Side-chain replacements in a nanobody designed against Rothia CheA

The starting design is a nanobody (VHH) modelled against the chemotaxis protein CheA from Rothia, which it meets with its framework face, CDR2 and CDR3. All structures and binding outcomes here are computed, and none has been checked by experiment.

Target sequence: MTAENKGFSRRKLLKAGAVGVPTAGLLAFGSTLVTAAPANAISTDGWWGSETSAGFQRFMNAVMGANLVVDGVISSQDAAMQTWCPGIVGGWEWVPYYQATGSPTITYMHKWLGNKATNGKFSPTDIASLQKHYGVSVDGSLDGPSQTIKALQNEINQWV

Starting design: QVQLQESGGGLVQPGGSLRLSCAASGFTFSDYKMYWVRQAPEKGLEWVSTISSGGDTTYYKDSVKGRFTVSRDNAKNTLYLQMNSLKPEDAAQYYCARPATPDDDDGPAAYRGQGTQVTVSS

Predicted complex (target, then binder):
């Protein structure tokens, strides 16, 4: 069984790290057939759960070379942020502000969107940047369901 | 001790203007980006605007863009929100807010004052 795709990905089944290519025909079908549905495709329903967190980690690995552990958890975020994120229903670790140390996943989101922040903490300004990136109305909130989350989920599916 | 004191709210007719101020003390104001947030009765907090620590980068929710201007005077430890062309949907308690950490770092509002009421009535 081979999982290698030519000219597209150096990803091997044995490597957990992302290589900057969409997953095409991965199905452990030996030579992963290029027409198979992406094995790592996530729901695009506008609700952020652990599946979306894992997909986003793979996306950051693929497009930013982030080398993140794909565990489906955005770690150590200030619980006060939940006010801005009704559309997040899982895949995040919420803690009191004085315990929040941030997530390397969010550090790479900052780099991806051109933000200078390095602390790995999510903010309404990050939501505004995502909304601007996807050309949706900027209101600083990830509603449930969120057009912003849905757009992100669709982009993630191009790179899983 | 972090203290934020909002002022400048009041009653205004639709189309009117108000200028909100936020006096900051107990921390190095110029090290922090600042937020304006608001809350209407029986509603959740709503992000309105962000300004960078140096004042050179600003962000607005779309529904206020072009009508509201956030600014700061780091020498006076004061944050401002100029609100023009006010609409009934702008009526809310307005708060200035600061993240827990300084510099370019992000975070939700960790500290806010008691707020100032903006009422828009015909």
């Amino acid at each position: 069984m081979t999982a290698e795709n030519k000219g597209f990905s150096r990803r091997k089944l044995l490597k957990a790290g992302a290589v900057g290519v969409p997953t095409a025909g991965l199905l452990a079908f030996g030579s992963t057939l290029v027409t198979a549905a992406p094995a790592n495709a996530i729901s695009t329903d506008g609700w952020w759960g652990s599946e979306t967190s894992a997909g986003f980690q793979r996306f950051m690995n693929a497009v930013m070379g982030a080398n993140l552990v794909v565990d489906g958890v955005i770690s150590s975020q200030d619980a006060a942020m939940q006010t801005w994120c009704p559309g997040i229903v899982g895949g995040w670790e919420w803690v009191p502000y004085y315990q929040a140390t941030g997530s390397p996943t969010i550090t790479y989101m900052h780099k991806w969107l051109g933000n200078k922040a390095t602390n790995g903490k999510f903010s309404p300004t990050d939501i505004a940047s995502l909304q601007k990136h996807y050309g949706v109305s900027v209101d600083g909130s990830l509603d449930g369901p969120s057009q912003t989350i849905k757009a992100l989920q669709n982009e993630i599916n191009q790179w899983v | 001790q972090v203290q934020l004191q909002e002022s400048g709210g009041g009653l205004v007719q639709p189309g009117g203007s108000l200028r909100l101020s936020c006096a900051a003390s107990g921390f190095t104001f110029s090290d922090y980006k600042m937020y304006w947030v608001r809350q209407a009765p029986e509603k959740g907090l709503e992000w309105v605007s962000t300004i960078s620590s140096g004042g050179d980068t600003t962000y607005y929710k779309d529904s206020v863009k072009g009508r509201f201007t956030v600014s700061r005077d780091n020498a006076k430890n004061t944050l401002y929100l100029q609100m023009n062309s006010l609409k009934p949907e702008d009526a809310a308690q307005y708060y200035c807010a600061r993240p827990a950490t300084p510099d370019d770092d992000d975070g939700p509002a960790a500290y806010r004052g008691q707020g100032t009421q903006v009422t828009v009535s015909s």

Numbering runs sequentially along each chain and follows no antibody scheme. Binder framework residues V37, L45 and W47 gather around target W84, while K61 and D62 meet target D139 and V138, respectively. In CDR2, T50 and Y59 contact target T125. In CDR3, T101, D105 and D106 form hydrogen bonds with the target loop spanning T118 to S123, and P108 rests on target D78, A80 and M81. Each candidate makes replacements in the parent, the best binder design up to that point.

The first candidate, D105T with D106S, is predicted to bind much more weakly than the starting design. In the parent, D105 hydrogen-bonds to target T118 and N119, and D106 to target N119 and S123. With both carboxylates exchanged for hydroxyl groups, no reliable binding arrangement emerges, suggesting that at least one aspartate matters.

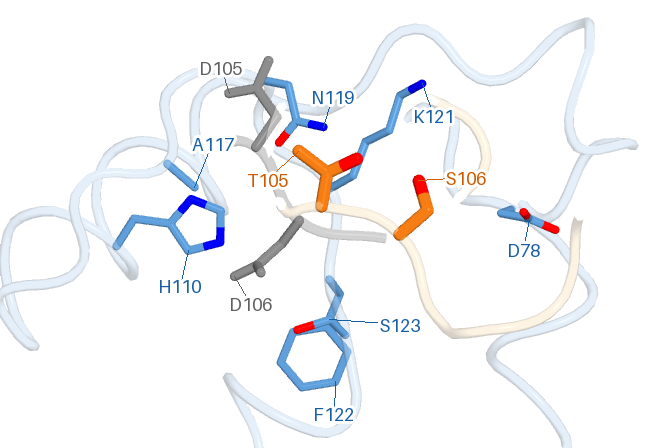
D105T and D106S near target A117, N119, K121 and S123, with old side chains in gray, new ones in orange and target residues in blue. Here and below, any dashes link polar atoms that lie close in one sampled model; only those that persist from model to model count as bonds in the text.

Pairing Y59H with D105T also gives far weaker predicted binding. The parent's Y59 lies against target T125, and histidine offers a smaller, more polar ring. Keeping binder D106 is not enough to preserve a well-defined complex.

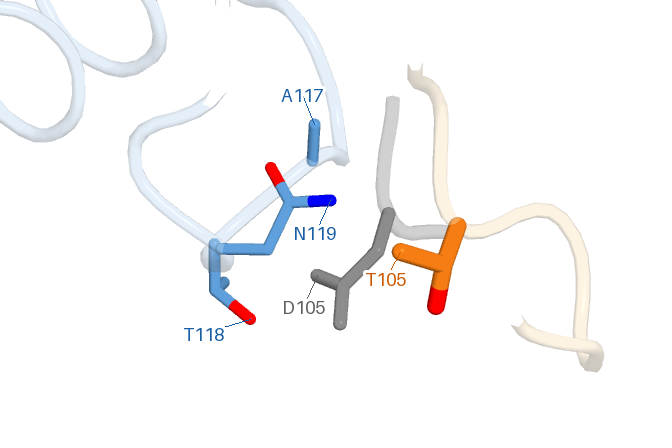
D105T beside target A117, T118 and N119.

With Y35T and G107K, the nanobody is expected to bind much more weakly. Y35 in CDR1 only grazes target S123 and T125, and G107 skims target K121 through P124. Lysine may crowd that stretch, but the candidate's placement is too uncertain to show it.

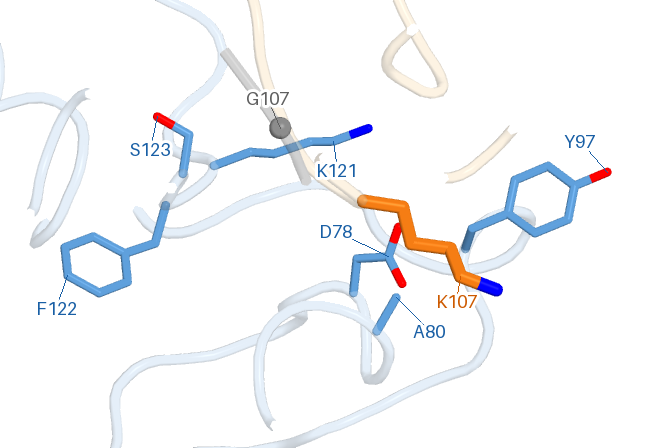
G107K among target D78, Y97, K121, F122 and S123.

The candidate carrying K33R and S52N is predicted to bind more tightly. K33 in CDR1 has no lasting target contact, whereas arginine hydrogen-bonds to target N115, plausibly through its longer reach and additional donors. Binder D106 also gains a bond to N115, while binder D105 loses its bonds to target T118. Position 52 makes no stable contact before or after, so arginine is the likelier contributor, although its effect is not isolated. Both replacements pass into the new parent.

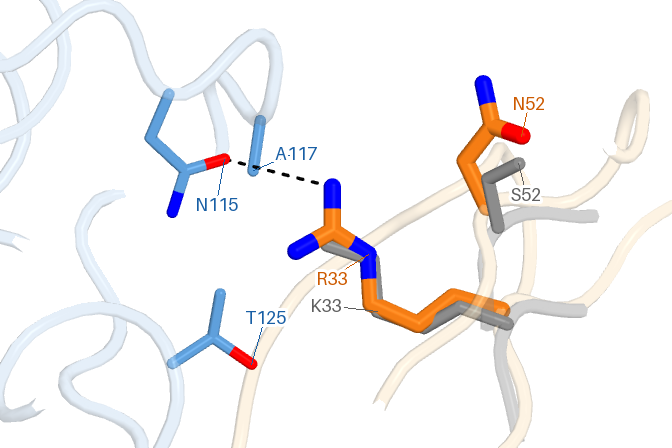
K33R and S52N with target N115, A117 and T125.

Against this parent, D56E with G107A is predicted to bind far more weakly. D56 in CDR2 only brushes target K116, and G107 lies lightly along the target loop. Each replacement adds just one carbon, yet the complex can no longer be modelled with confidence. Position 107 may need glycine's small size or backbone freedom.

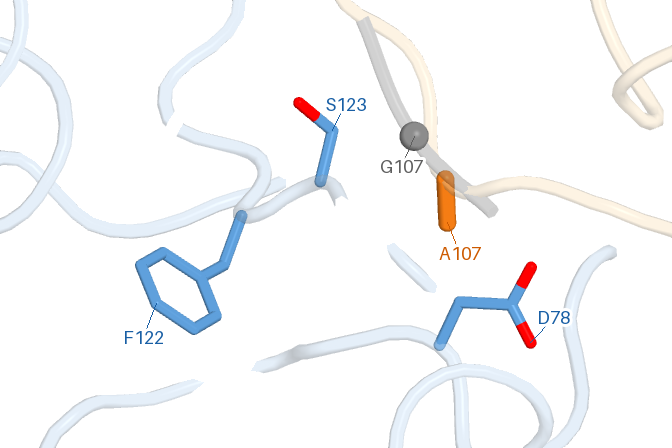
G107A next to target D78, F122 and S123.

G107Y and P108M together sharply weaken predicted binding. They put a large ring in place of glycine and a flexible chain in place of the proline that sits on target D78, A80 and M81. No dependable fit is found, perhaps because this part of CDR3 loses its shape.

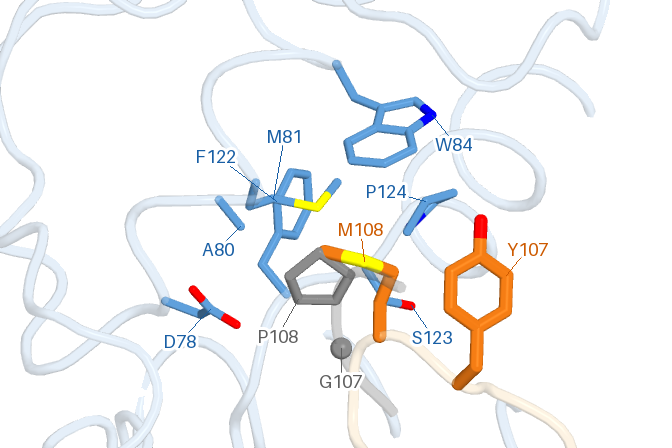
G107Y and P108M with target D78, A80, M81, W84 and F122.

A candidate combining D56N and D105T is expected to bind much more weakly, and its position on the target is unresolved. The parent's D105 lies against target N119 but has already lost its bonds to T118, so those bonds cannot explain the drop. The removal of two negative charges may contribute.

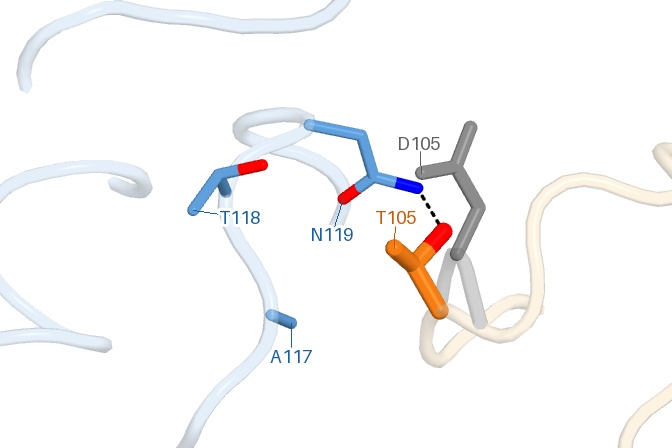
D105T alongside target A117, T118 and N119.

For T101V with D106S, predicted binding is again far weaker. Valine, like the threonine before it, makes only glancing contact with target K121. The larger change is at binder position 106, where aspartate hydrogen-bonds to target N115, N119 and S123 and leans on A117, while serine merely brushes the loop. That network appears to outweigh any repulsion between the aspartate and nearby target D126.

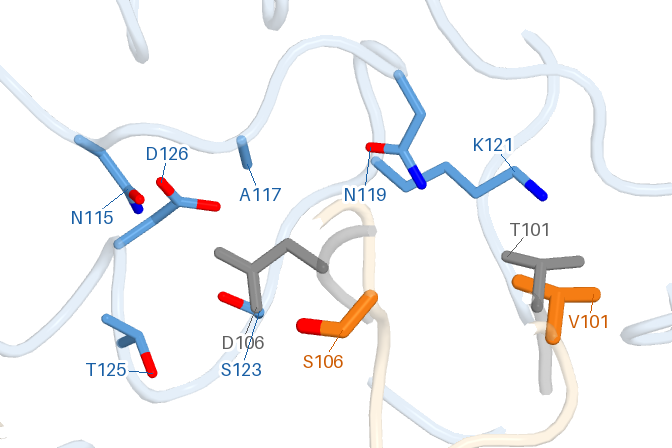
T101V and D106S with target N115, N119, K121, S123 and D126.

T101W and P108H yield a candidate predicted to bind much more weakly, with no trustworthy placement. Tryptophan adds bulk where T101 just reaches target N119 and K121. Histidine removes the compact proline ring from target A80 and M81, and either change could be responsible.

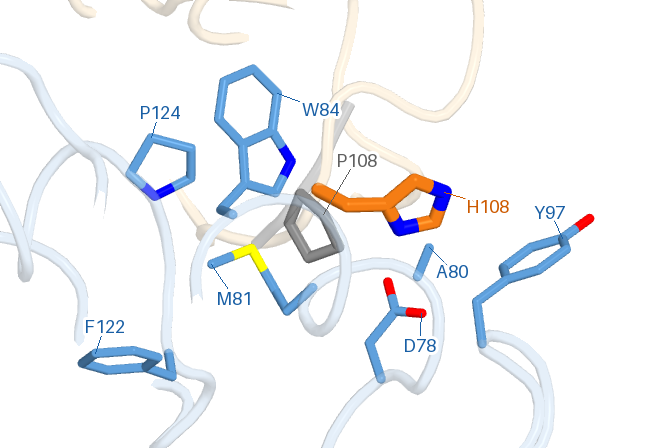
P108H near target D78, A80, M81 and W84.

Introducing A100L and T101K causes a large loss in predicted affinity. The parent's A100 sits against target Y97, where leucine may be too large, and lysine brings a positive charge toward target K121. Both explanations are tentative because the new contacts cannot be established.

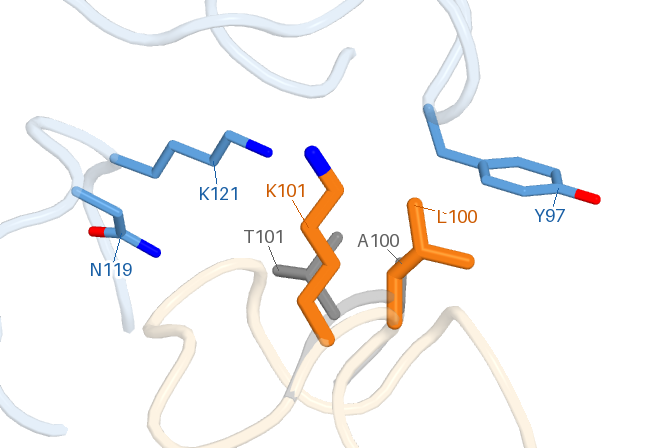
A100L and T101K beside target Y97, N119 and K121.

The Y35A and D106N candidate is predicted to bind far more weakly and has no settled orientation. Asparagine resembles aspartate in size but swaps an acceptor oxygen for a donor group, which may disrupt the bonds to target N115 and S123. Losing the binder's Y35 ring near target T125 could also leave a gap.

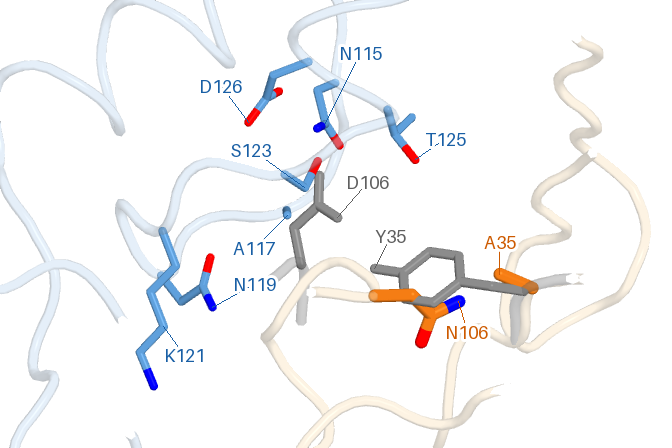
Y35A and D106N with target N115, S123, T125 and D126.

Much weaker binding is also computed for Y59F with D106G. Phenylalanine retains the ring that meets target T125 in the parent, whereas glycine has no side chain to offer target N115 or S123. This makes D106G the more probable cause, though no reliable complex is available to confirm it.

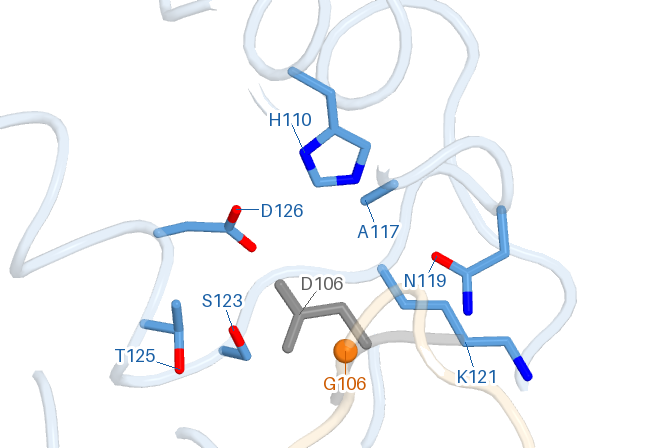
D106G among target A117, N119, S123 and D126.

With R33M and A110F, the design is predicted to bind much more weakly. Methionine cannot replace arginine's hydrogen bond to target N115, and binder D106 loses its N115 bond too. F110 gains contact with target Y97, and binder D105 and D106 pick up bonds to target T118 and T125, respectively. These gains do not compensate, which suggests that engaging N115 matters more.

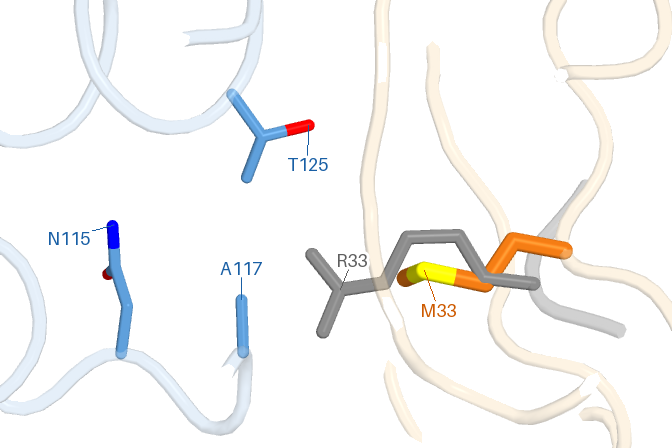
R33M near target N115, A117 and T125.

With A109P and A110K, the design is predicted to bind much more tightly. Neither CDR3 alanine has a persistent target contact, but P109 settles against target W84 and P124, and K110 lies along target Y97. Proline may stiffen the loop while covering nonpolar surface, and lysine's long hydrocarbon stem suits an aromatic ring. Binder T50 also gains packing against target T125, while binder A100 loses its packing against Y97. The two replacements, whose contributions are not separated, are carried forward together.

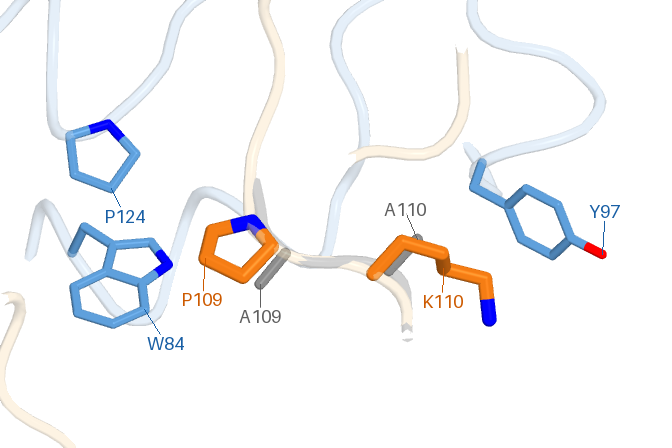
A109P and A110K with target W84, Y97 and P124.

On this parent, Y35F with G107L is predicted to bind far more weakly. The original residues make only light contact around target S123, and the candidate cannot be placed with confidence. Since phenylalanine removes just a hydroxyl group, crowding by leucine seems the likelier explanation.

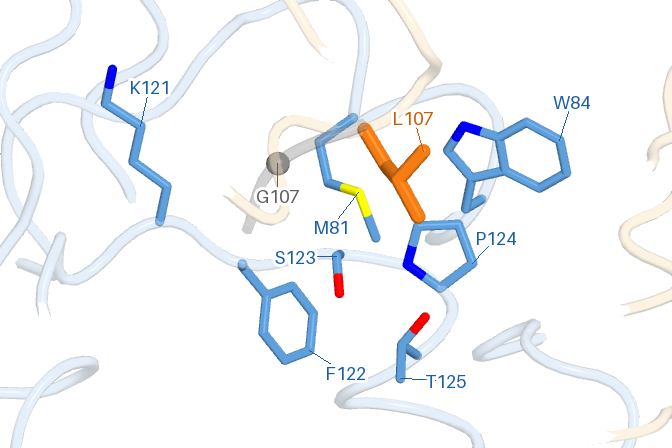
G107L among target W84, K121, F122, S123 and P124.

D105M combined with P108G greatly weakens predicted binding and leaves the complex poorly defined. Methionine puts a nonpolar chain where aspartate meets target N119. Glycine removes the ring resting on target D78, A80 and M81, and probably loosens CDR3.

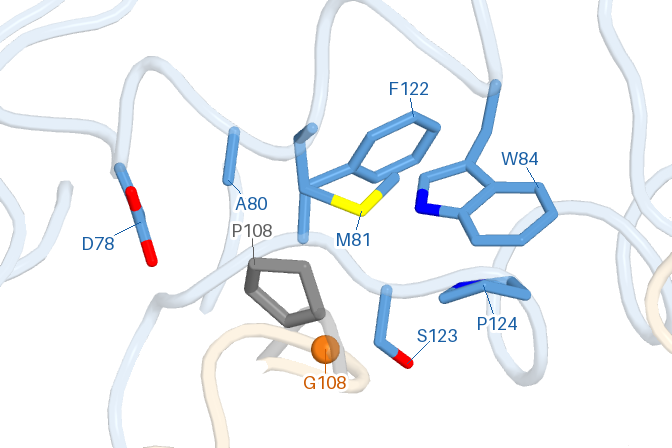
P108G beside target D78, A80, M81 and W84.

The best design overall carries K33R, S52N, A109P and A110K. Its interface is modelled with confidence, and it is predicted to bind much more tightly than the starting design.

Final design: QVQLQESGGGLVQPGGSLRLSCAASGFTFSDYRMYWVRQAPEKGLEWVSTINSGGDTTYYKDSVKGRFTVSRDNAKNTLYLQMNSLKPEDAAQYYCARPATPDDDDGPPKYRGQGTQVTVSS

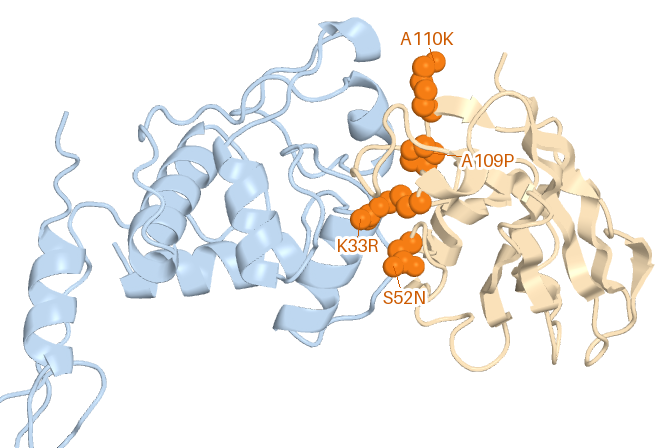
The whole final complex, with the target in pale blue, the binder in pale orange and the side chains that differ from the start as orange spheres.

The predictions favor a binder that covers the target's nonpolar surface while hydrogen-bonding to its N115 to S123 loop. Hydrophobic binder residues V37, L45, W47 and P109 surround target W84, P108 covers target A80 and M81, and the long chain of K110 meets target Y97. On the polar side, the preferred binder residues are arginine at 33, as a donor to target N115, and aspartates at 105 and 106. Binder T50 and Y59 hold target T125, and K61 and D62 hold target D139 and V138, although the framework contacts are untested by replacement.

The predictions disfavor adding a side chain at binder G107, exchanging P108, removing either of those aspartates or giving up the bonds to target N115. Candidates altering binder Y35, D56, Y59, A100 or T101 also fare poorly. Because every replacement comes paired with another, the strongest warnings are those that recur with different partners, particularly at binder positions 105 to 108.